# Substitutions in a minibinder against a MerR-type protein

The target is the HTH merR-type domain-containing protein of *Lacticaseibacillus nasuensis*.

Target sequence: MSFYSMQTIATKYDLAPSTLRYYEQIGLLRHVPRQSTHRVYTQAHDDRLAAITCFKQTGMSLDEIKAFFQYEDEGGDLDAVVALLESHEANLEAHIAELKQNQVHIRRKVQFYRDIAAAAAAGKPAPDWANYPLSNFTDEALAHRHSN

Starting minibinder sequence: MLEEILELQAKIEEAAIEVQEAIASGNLKDLKKVEKKLYKYVGQLIQLEEEIKNSKELSKKEKKMMLEMIKQLRKIIDPMLDMVEDAIEEAENN

Predicted complex (target, then binder):
């Protein structure tokens, strides 16, 4: 069984050492062993930190993450945990939709500037932005292009 | 949020003096008091970091600046926690 030093696991998750100590204090990391006077972390702690990181990256607050792990560790109100996770999933789906919309805008800009560069290389007039409607750059528009 | 970071910086700087005094005295009660205060500030730093990252009103440049300020405060507070925890363990074993 491998053990991680505080420095190693803090670096792995891009956390300050004080954050790891705080997670232990508030119960997010439990049963952290000591080698001599120093904290060492197990594979179980690594797995927990990976899950905490995933929840944080998808927008869960620290209080929500704590509530989830309190249920996993000690049991409790399953309906409340399901509601928490369902609300989080809905928020994530909304964020994905927003990013997809932004992606369409970026695709349009990429194509427009590629065409400017090609026109300049050919000694031709720059293309007109009016000919680059957003509707041409959606996932549906690109999928249709592949079908045809 | 900048004002909150600057207030926390002042509190952490004041706490550094309290840490030195508590370590010098070796008084377990004083050491535990300052340890609890430092953890309170860590929790506040974590909360503020999340608020900055999720802000829709801050520019990318403002977020980078404020997150760097928080990173520097963590670099100050981490060694203080190490020192206080070592001093507590020594006091409890003697």
């Amino acid at each position: 069984m491998s053990f991680y030093s505080m420095q190693t696991i803090a670096t792995k998750y891009d956390l300050a050492p004080s954050t790891l100590r705080y997670y232990e204090q508030i119960g997010l990391l439990r049963h952290v062993p000591r080698q001599s006077t120093h904290r060492v972390y197990t594979q179980a702690h690594d797995d927990r930190l990976a899950a905490i990181t995933c929840f944080k990256q998808t927008g869960m607050s620290l209080d929500e993450i704590k509530a989830f792990f309190q249920y996993e560790d000690e049991g409790g109100d399953l309906d409340a945990v399901v509601a928490l996770l369902e609300s989080h999933e809905a928020n994530l789906e909304a964020h994905i939709a927003e990013l997809k919309q932004n992606q369409v805008h970026i695709r349009r800009k990429v194509q427009f500037y590629r065409d400017i560069a090609a026109a300049a290389a050919a000694g031709k007039p720059a293309p007109d932005w009016a000919n680059y409607p957003l509707s041409n750059f959606t996932d549906e528009a690109l999928a249709h292009r592949h079908s045809n | 949020m900048l004002e909150e970071i600057l207030e926390l910086q002042a509190k952490i700087e004041e706490a550094a003096i309290e840490v030195q005094e508590a370590i010098a005295s070796g008084n377990l009660k004083d050491l535990k008091k300052v340890e609890k205060k430092l953890y309170k500030y860590v929790g506040q730093l974590i909360q503020l970091e999340e608020e900055i990252k999720n802000s829709k009103e801050l520019s990318k440049k403002e977020k980078k600046m404020m997150l760097e300020m928080i990173k520097q405060l963590r670099k100050i507070i981490d060694p203080m926690l190490d020192m206080v925890e070592d001093a507590i363990e020594e006091a409890e074993n003697n």

All structures and binding outcomes here are computational estimates, and none has been measured.

## 1. Arg74 to Gln

Arg74, in the binder's third helix, rests against target Ala16 and hydrogen-bonds to Thr19. With glutamine in its place, predicted binding is improved, and the variant becomes the template, the design on which substitutions are made. Gln74 keeps both contacts and adds a hydrogen bond to target Ser18. Its shorter, neutral side chain can both donate and accept hydrogen bonds, which probably suits these neighboring hydroxyl-bearing residues.

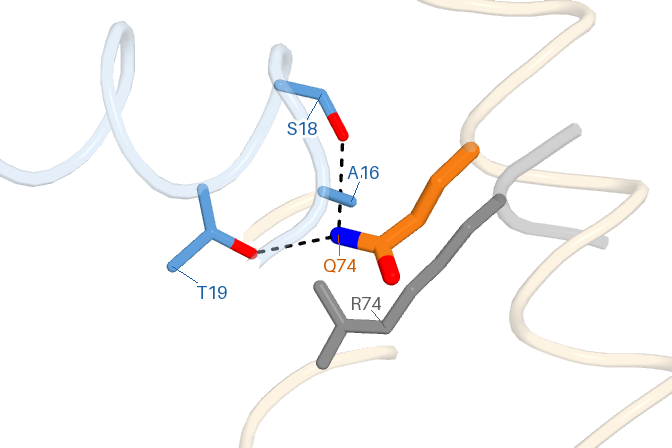
Arg74 to Gln, with the old side chain in gray, the new one in orange, and target Ala16, Ser18 and Thr19 in blue. Only one of the repeated predictions is pictured each time, with dashes for its possible hydrogen bonds; the text counts only contacts that most of the models share.

## 2. Glu50 to Tyr

Binder Glu50, in the second helix, has no consistent contact with the target. The tyrosine variant is expected to be a stronger binder and becomes the template. Tyr50 lies against target Met60 and Ser61 and hydrogen-bonds to the backbone of Gly59. The gain likely comes from extending the interface onto this loop, where a broad ring can bury more surface than glutamate.

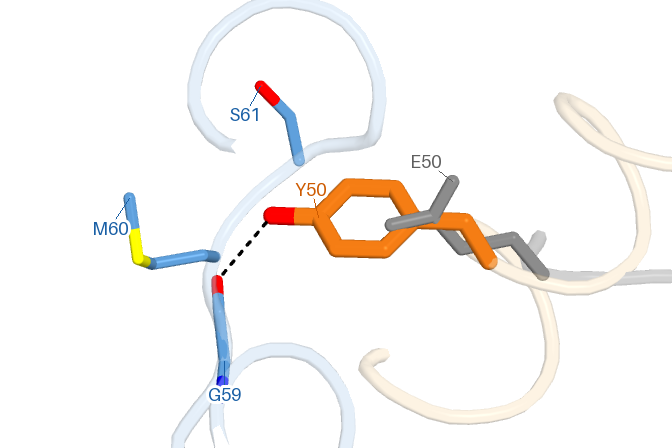
Glu50 to Tyr, beside target Gly59, Met60 and Ser61.

## 3. Val42 to Leu

Val42, in the binder's second helix, sits against target Ser18 and Tyr22. Leucine is predicted to weaken binding greatly, so valine stays. Leu42 touches the same two residues, and the contacts alone do not explain the loss. One possibility is that the space fits a compact valine too closely to admit a longer side chain.

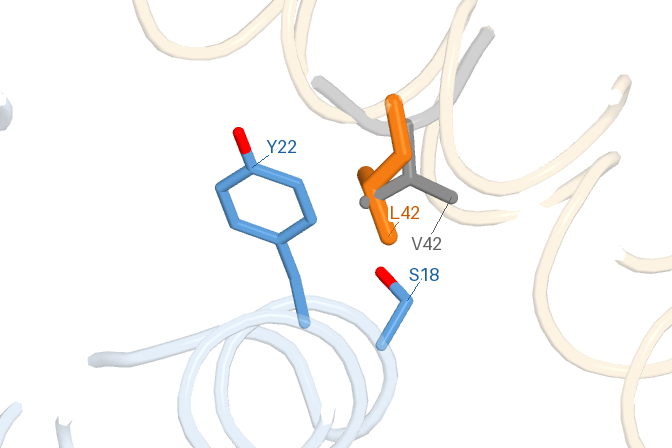
Val42 to Leu, with target Ser18 and Tyr22.

## 4. Lys71 to Asp

Lys71, in the binder's third helix, makes no lasting contact with the target. Aspartate leaves predicted binding essentially unchanged and is not adopted. Asp71 also lacks a steady partner, which may explain why the charge reversal is tolerated. Elsewhere, binder Asp78 gains a salt bridge to target Arg21 while losing a hydrogen bond and packing with Ser18.

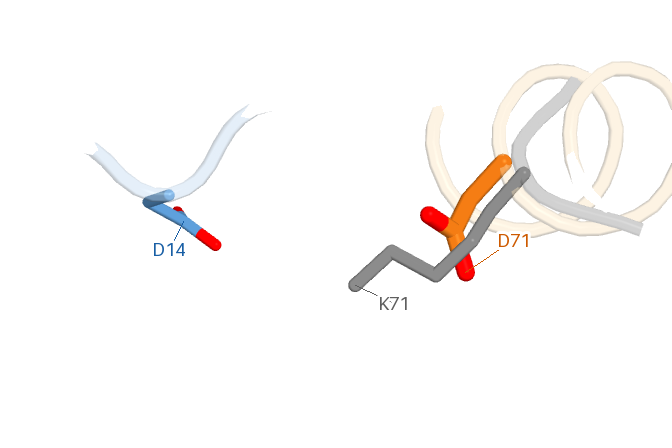
Lys71 to Asp, shown with target Asp14.

## 5. Tyr50 to Trp

Binder Tyr50 covers target Met60 and Ser61 and bonds to the Gly59 backbone. The tryptophan variant scores about level with the template, which keeps tyrosine. Trp50 preserves these contacts and adds a hydrogen bond to the Met60 backbone. The extra bond may do little more than repay the cost of displacing water.

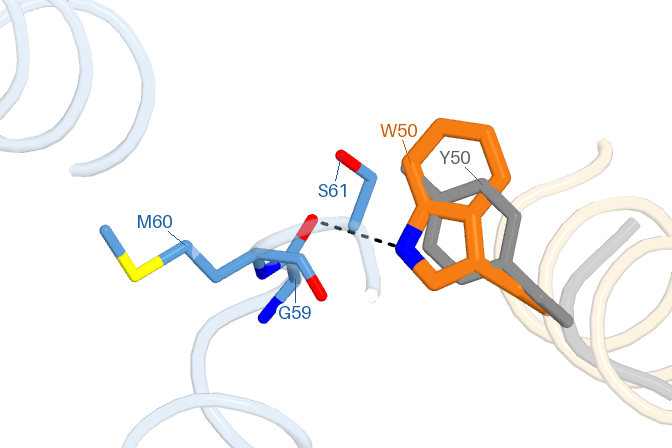
Tyr50 to Trp, with target Gly59, Met60 and Ser61.

## 6. Leu81 to Phe

In the template, Leu81 of the third helix touches only Arg21 of the target. With phenylalanine here the design is more likely to bind, by the model, and the substitution joins Gln74 and Tyr50 in the template. Phe81 contacts both Ser18 and Arg21. Binder Glu85 and Glu89 also gain packing against target Arg21 and Thr37, respectively, while binder Asp78 loses its packing against Ser18. The flat ring plausibly covers this part of the target helix more fully, though the neighboring adjustments may contribute.

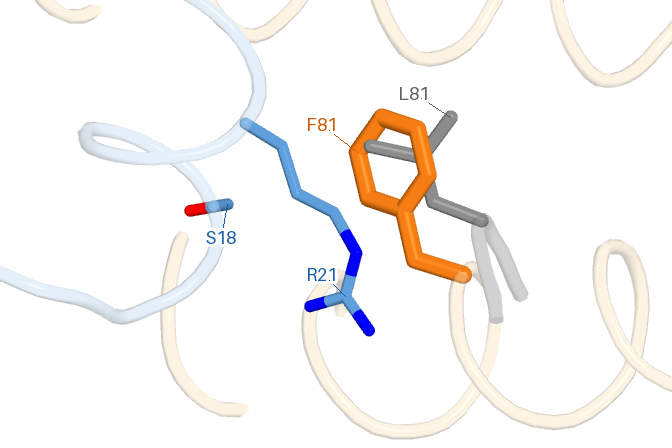
Leu81 to Phe, beside target Ser18 and Arg21.

## 7. Glu89 to His

Near the end of the binder's third helix, Glu89 leans on Thr37 in a target loop. Histidine makes no appreciable difference to predicted binding, and glutamate is retained. His89 meets the same threonine, suggesting that this contact does not depend on a negative charge.

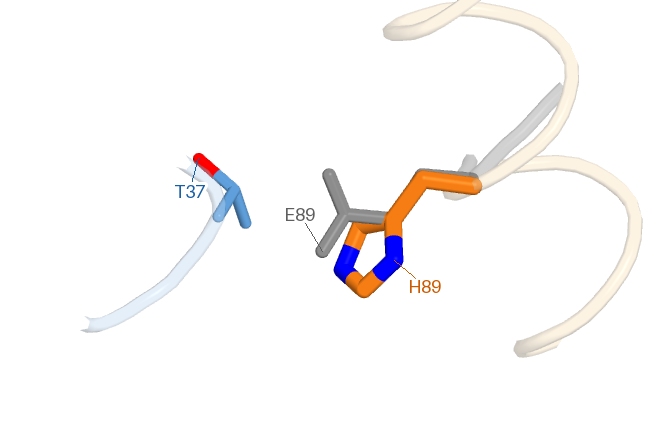
Glu89 to His, with target Thr37.

## 8. Tyr39 to Phe

Tyr39, in the binder's second helix, lies across target Arg21, Tyr22 and Gln25. The phenylalanine variant is expected to bind about equally well and is not carried forward. Phe39 retains all three contacts, so the hydroxyl appears dispensable. Binder Glu89 loses its contact with target Thr37 at no evident cost.

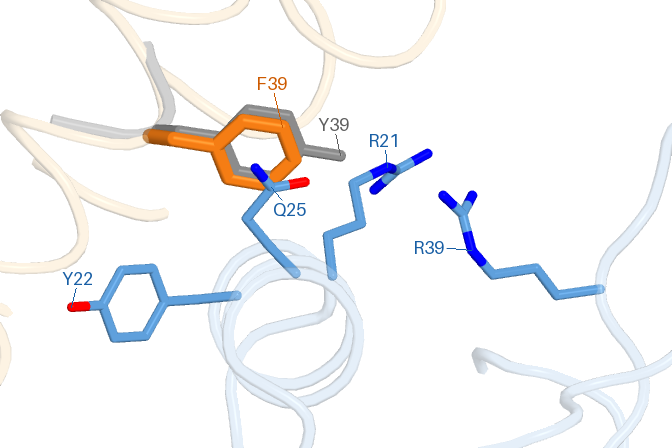
Binder Tyr39 to Phe, with target Arg21, Tyr22, Gln25 and Arg39.

## 9. Tyr39 to Leu

Leucine replaces the same binder tyrosine, putting an aliphatic group where the ring meets target Arg21, Tyr22 and Gln25. Predicted binding is about the same, and the template stands. Leu39 reaches Arg21 and Gln25 but not Tyr22. A smaller hydrophobic side chain therefore seems sufficient here.

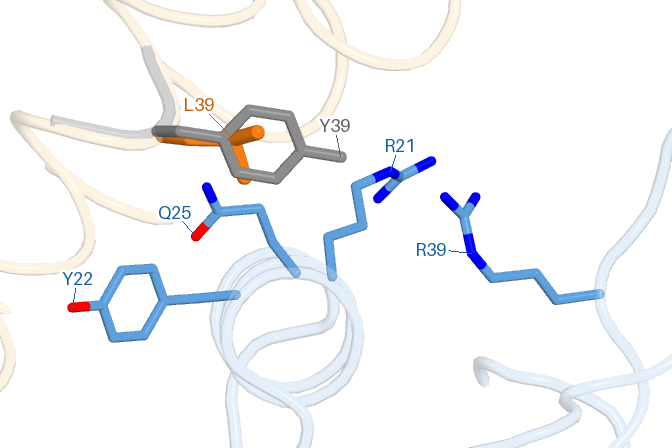
Binder Tyr39 to Leu, with target Arg21, Tyr22, Gln25 and Arg39.

## 10. Tyr50 to Phe

This substitution removes the hydroxyl from binder Tyr50, which bonds to the target's Gly59 backbone and rests on Met60 and Ser61. The variant scores close to the template, and tyrosine remains. Phe50 gives up the hydrogen bond but keeps the packing. Together with the tryptophan result, this points to ring contact as the main benefit at this position.

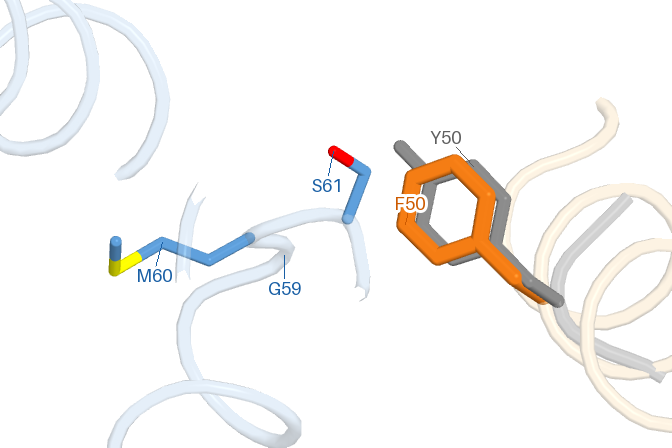
Tyr50 to Phe, with target Gly59, Met60 and Ser61.

## 11. Glu89 to Arg

Arginine reverses the charge of binder Glu89, which touches target Thr37. By the model, the variant is about as likely to bind as the template, and it is set aside. Arg89 still contacts Thr37, an uncharged partner that presumably has little preference for either sign.

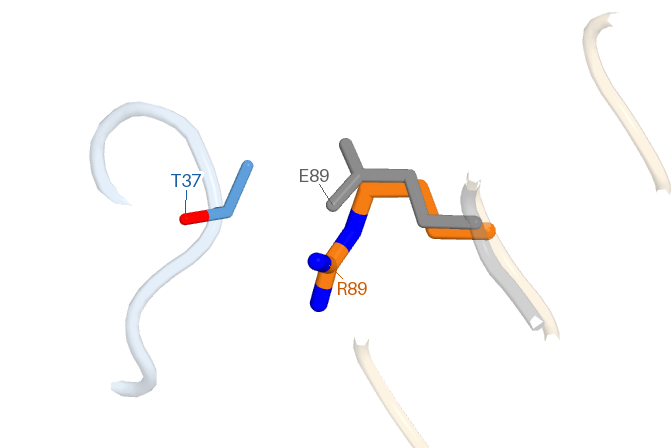
Glu89 to Arg, beside target Thr37.

## 12. Asp82 to Lys

Asp82, in the binder's third helix, forms a salt bridge with target Arg21. Predicted binding holds roughly steady with lysine, and the template keeps aspartate. Lys82 loses the bridge and only grazes Arg21. Binder Glu85 also pairs with that arginine, which may make the second bridge expendable.

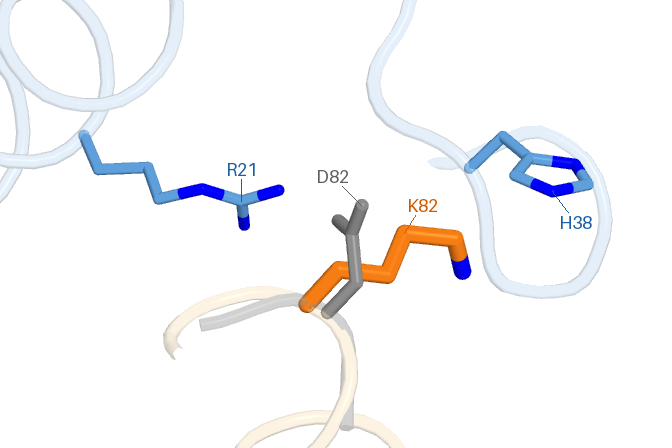
Asp82 to Lys, with target Arg21 and His38.

## 13. Tyr39 to Arg

Arginine takes the place of binder Tyr39, whose ring spans target Arg21, Tyr22 and Gln25. Predicted binding is sharply reduced, and the variant is discarded. The new side chain contacts only Gln25, and binder Gln74 loses its hydrogen bond to target Ser18. Since leucine gives up Tyr22 without a clear penalty, likelier causes are the lost packing against Arg21 and repulsion between the two positive charges.

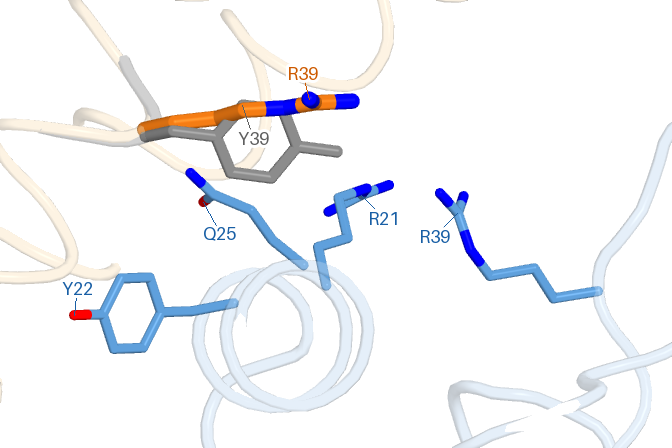
Binder Tyr39 to Arg, with the target's Arg21, Tyr22, Gln25 and Arg39.

## 14. Glu89 to Asn

Binder Glu89, in contact with target Thr37, is exchanged for the shorter, neutral asparagine. The variant scores much like the template and is not kept. Asn89 hardly reaches Thr37, further suggesting that this contact contributes little.

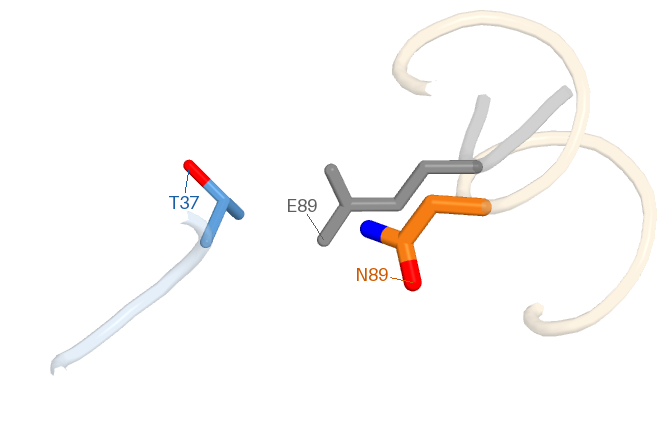
Glu89 to Asn, with target Thr37.

## 15. Gln74 to Tyr

Binder Gln74 touches target Ala16 and hydrogen-bonds to Ser18 and Thr19. Tyrosine is predicted neither to strengthen nor to weaken binding appreciably, so glutamine stays. Tyr74 keeps the Ala16 contact but neither hydrogen bond, leaving the result unexplained by contacts alone. The ring may compensate by burying surface, or glutamine's earlier advantage may owe something to the removal of arginine's charge.

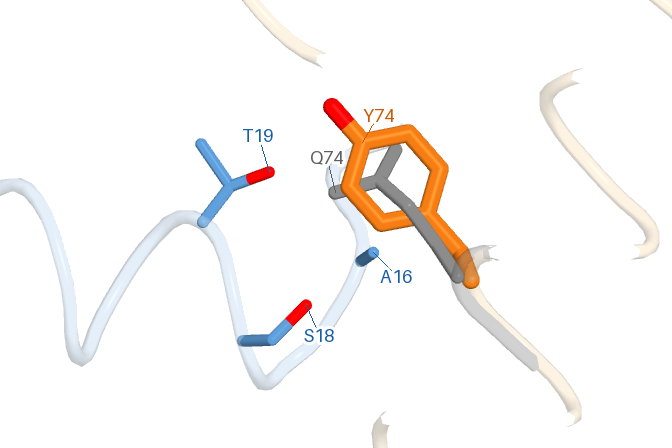
Gln74 to Tyr, with target Ala16, Ser18 and Thr19.

## The final design and what the target favors

The best design is variant 6, which combines Arg74 to Gln, Glu50 to Tyr and Leu81 to Phe. It is expected to be a much stronger binder than the starting design, and its interface is predicted with confidence.

Final sequence: MLEEILELQAKIEEAAIEVQEAIASGNLKDLKKVEKKLYKYVGQLIQLEYEIKNSKELSKKEKKMMLEMIKQLQKIIDPMFDMVEDAIEEAENN

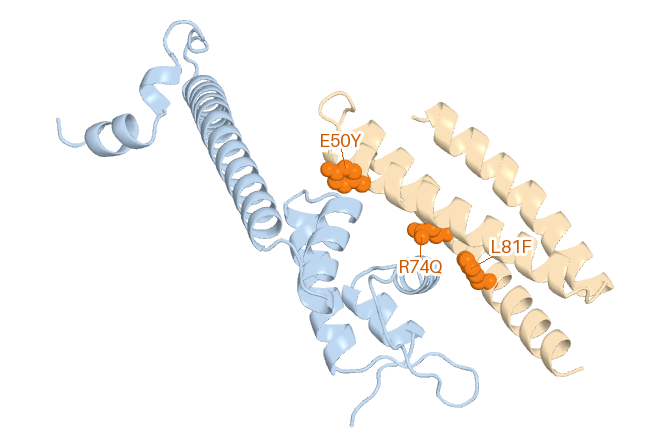
The final complex, with the target in pale blue, the binder in pale orange, and the substituted side chains Tyr50, Gln74 and Phe81 as orange spheres.

The predictions favor a binder that covers the target from Ala16 to Gln25 and also reaches the loop from Gly59 to Ser61. On the binder's second helix, this means an aromatic ring at position 50, a hydrophobic side chain such as tyrosine, phenylalanine or leucine at 39, and a compact valine at 42. Binder Ile46 contacts target Thr19 and Tyr22, but no variant tests it.

On the third helix, the predictions prefer phenylalanine to leucine at 81, and neutral glutamine or tyrosine to arginine at 74. Binder Asp78 hydrogen-bonds to target Ser18, and binder Glu85 forms salt bridges with target Arg21 and Arg39, although neither position is varied. Positions 71, 82 and 89 tolerate even charge reversal.

The substitutions to avoid are leucine at 42 and arginine at 39. Overall, predicted binding seems to depend more on well-fitted, uncharged side chains than on any single hydrogen bond or salt bridge tested.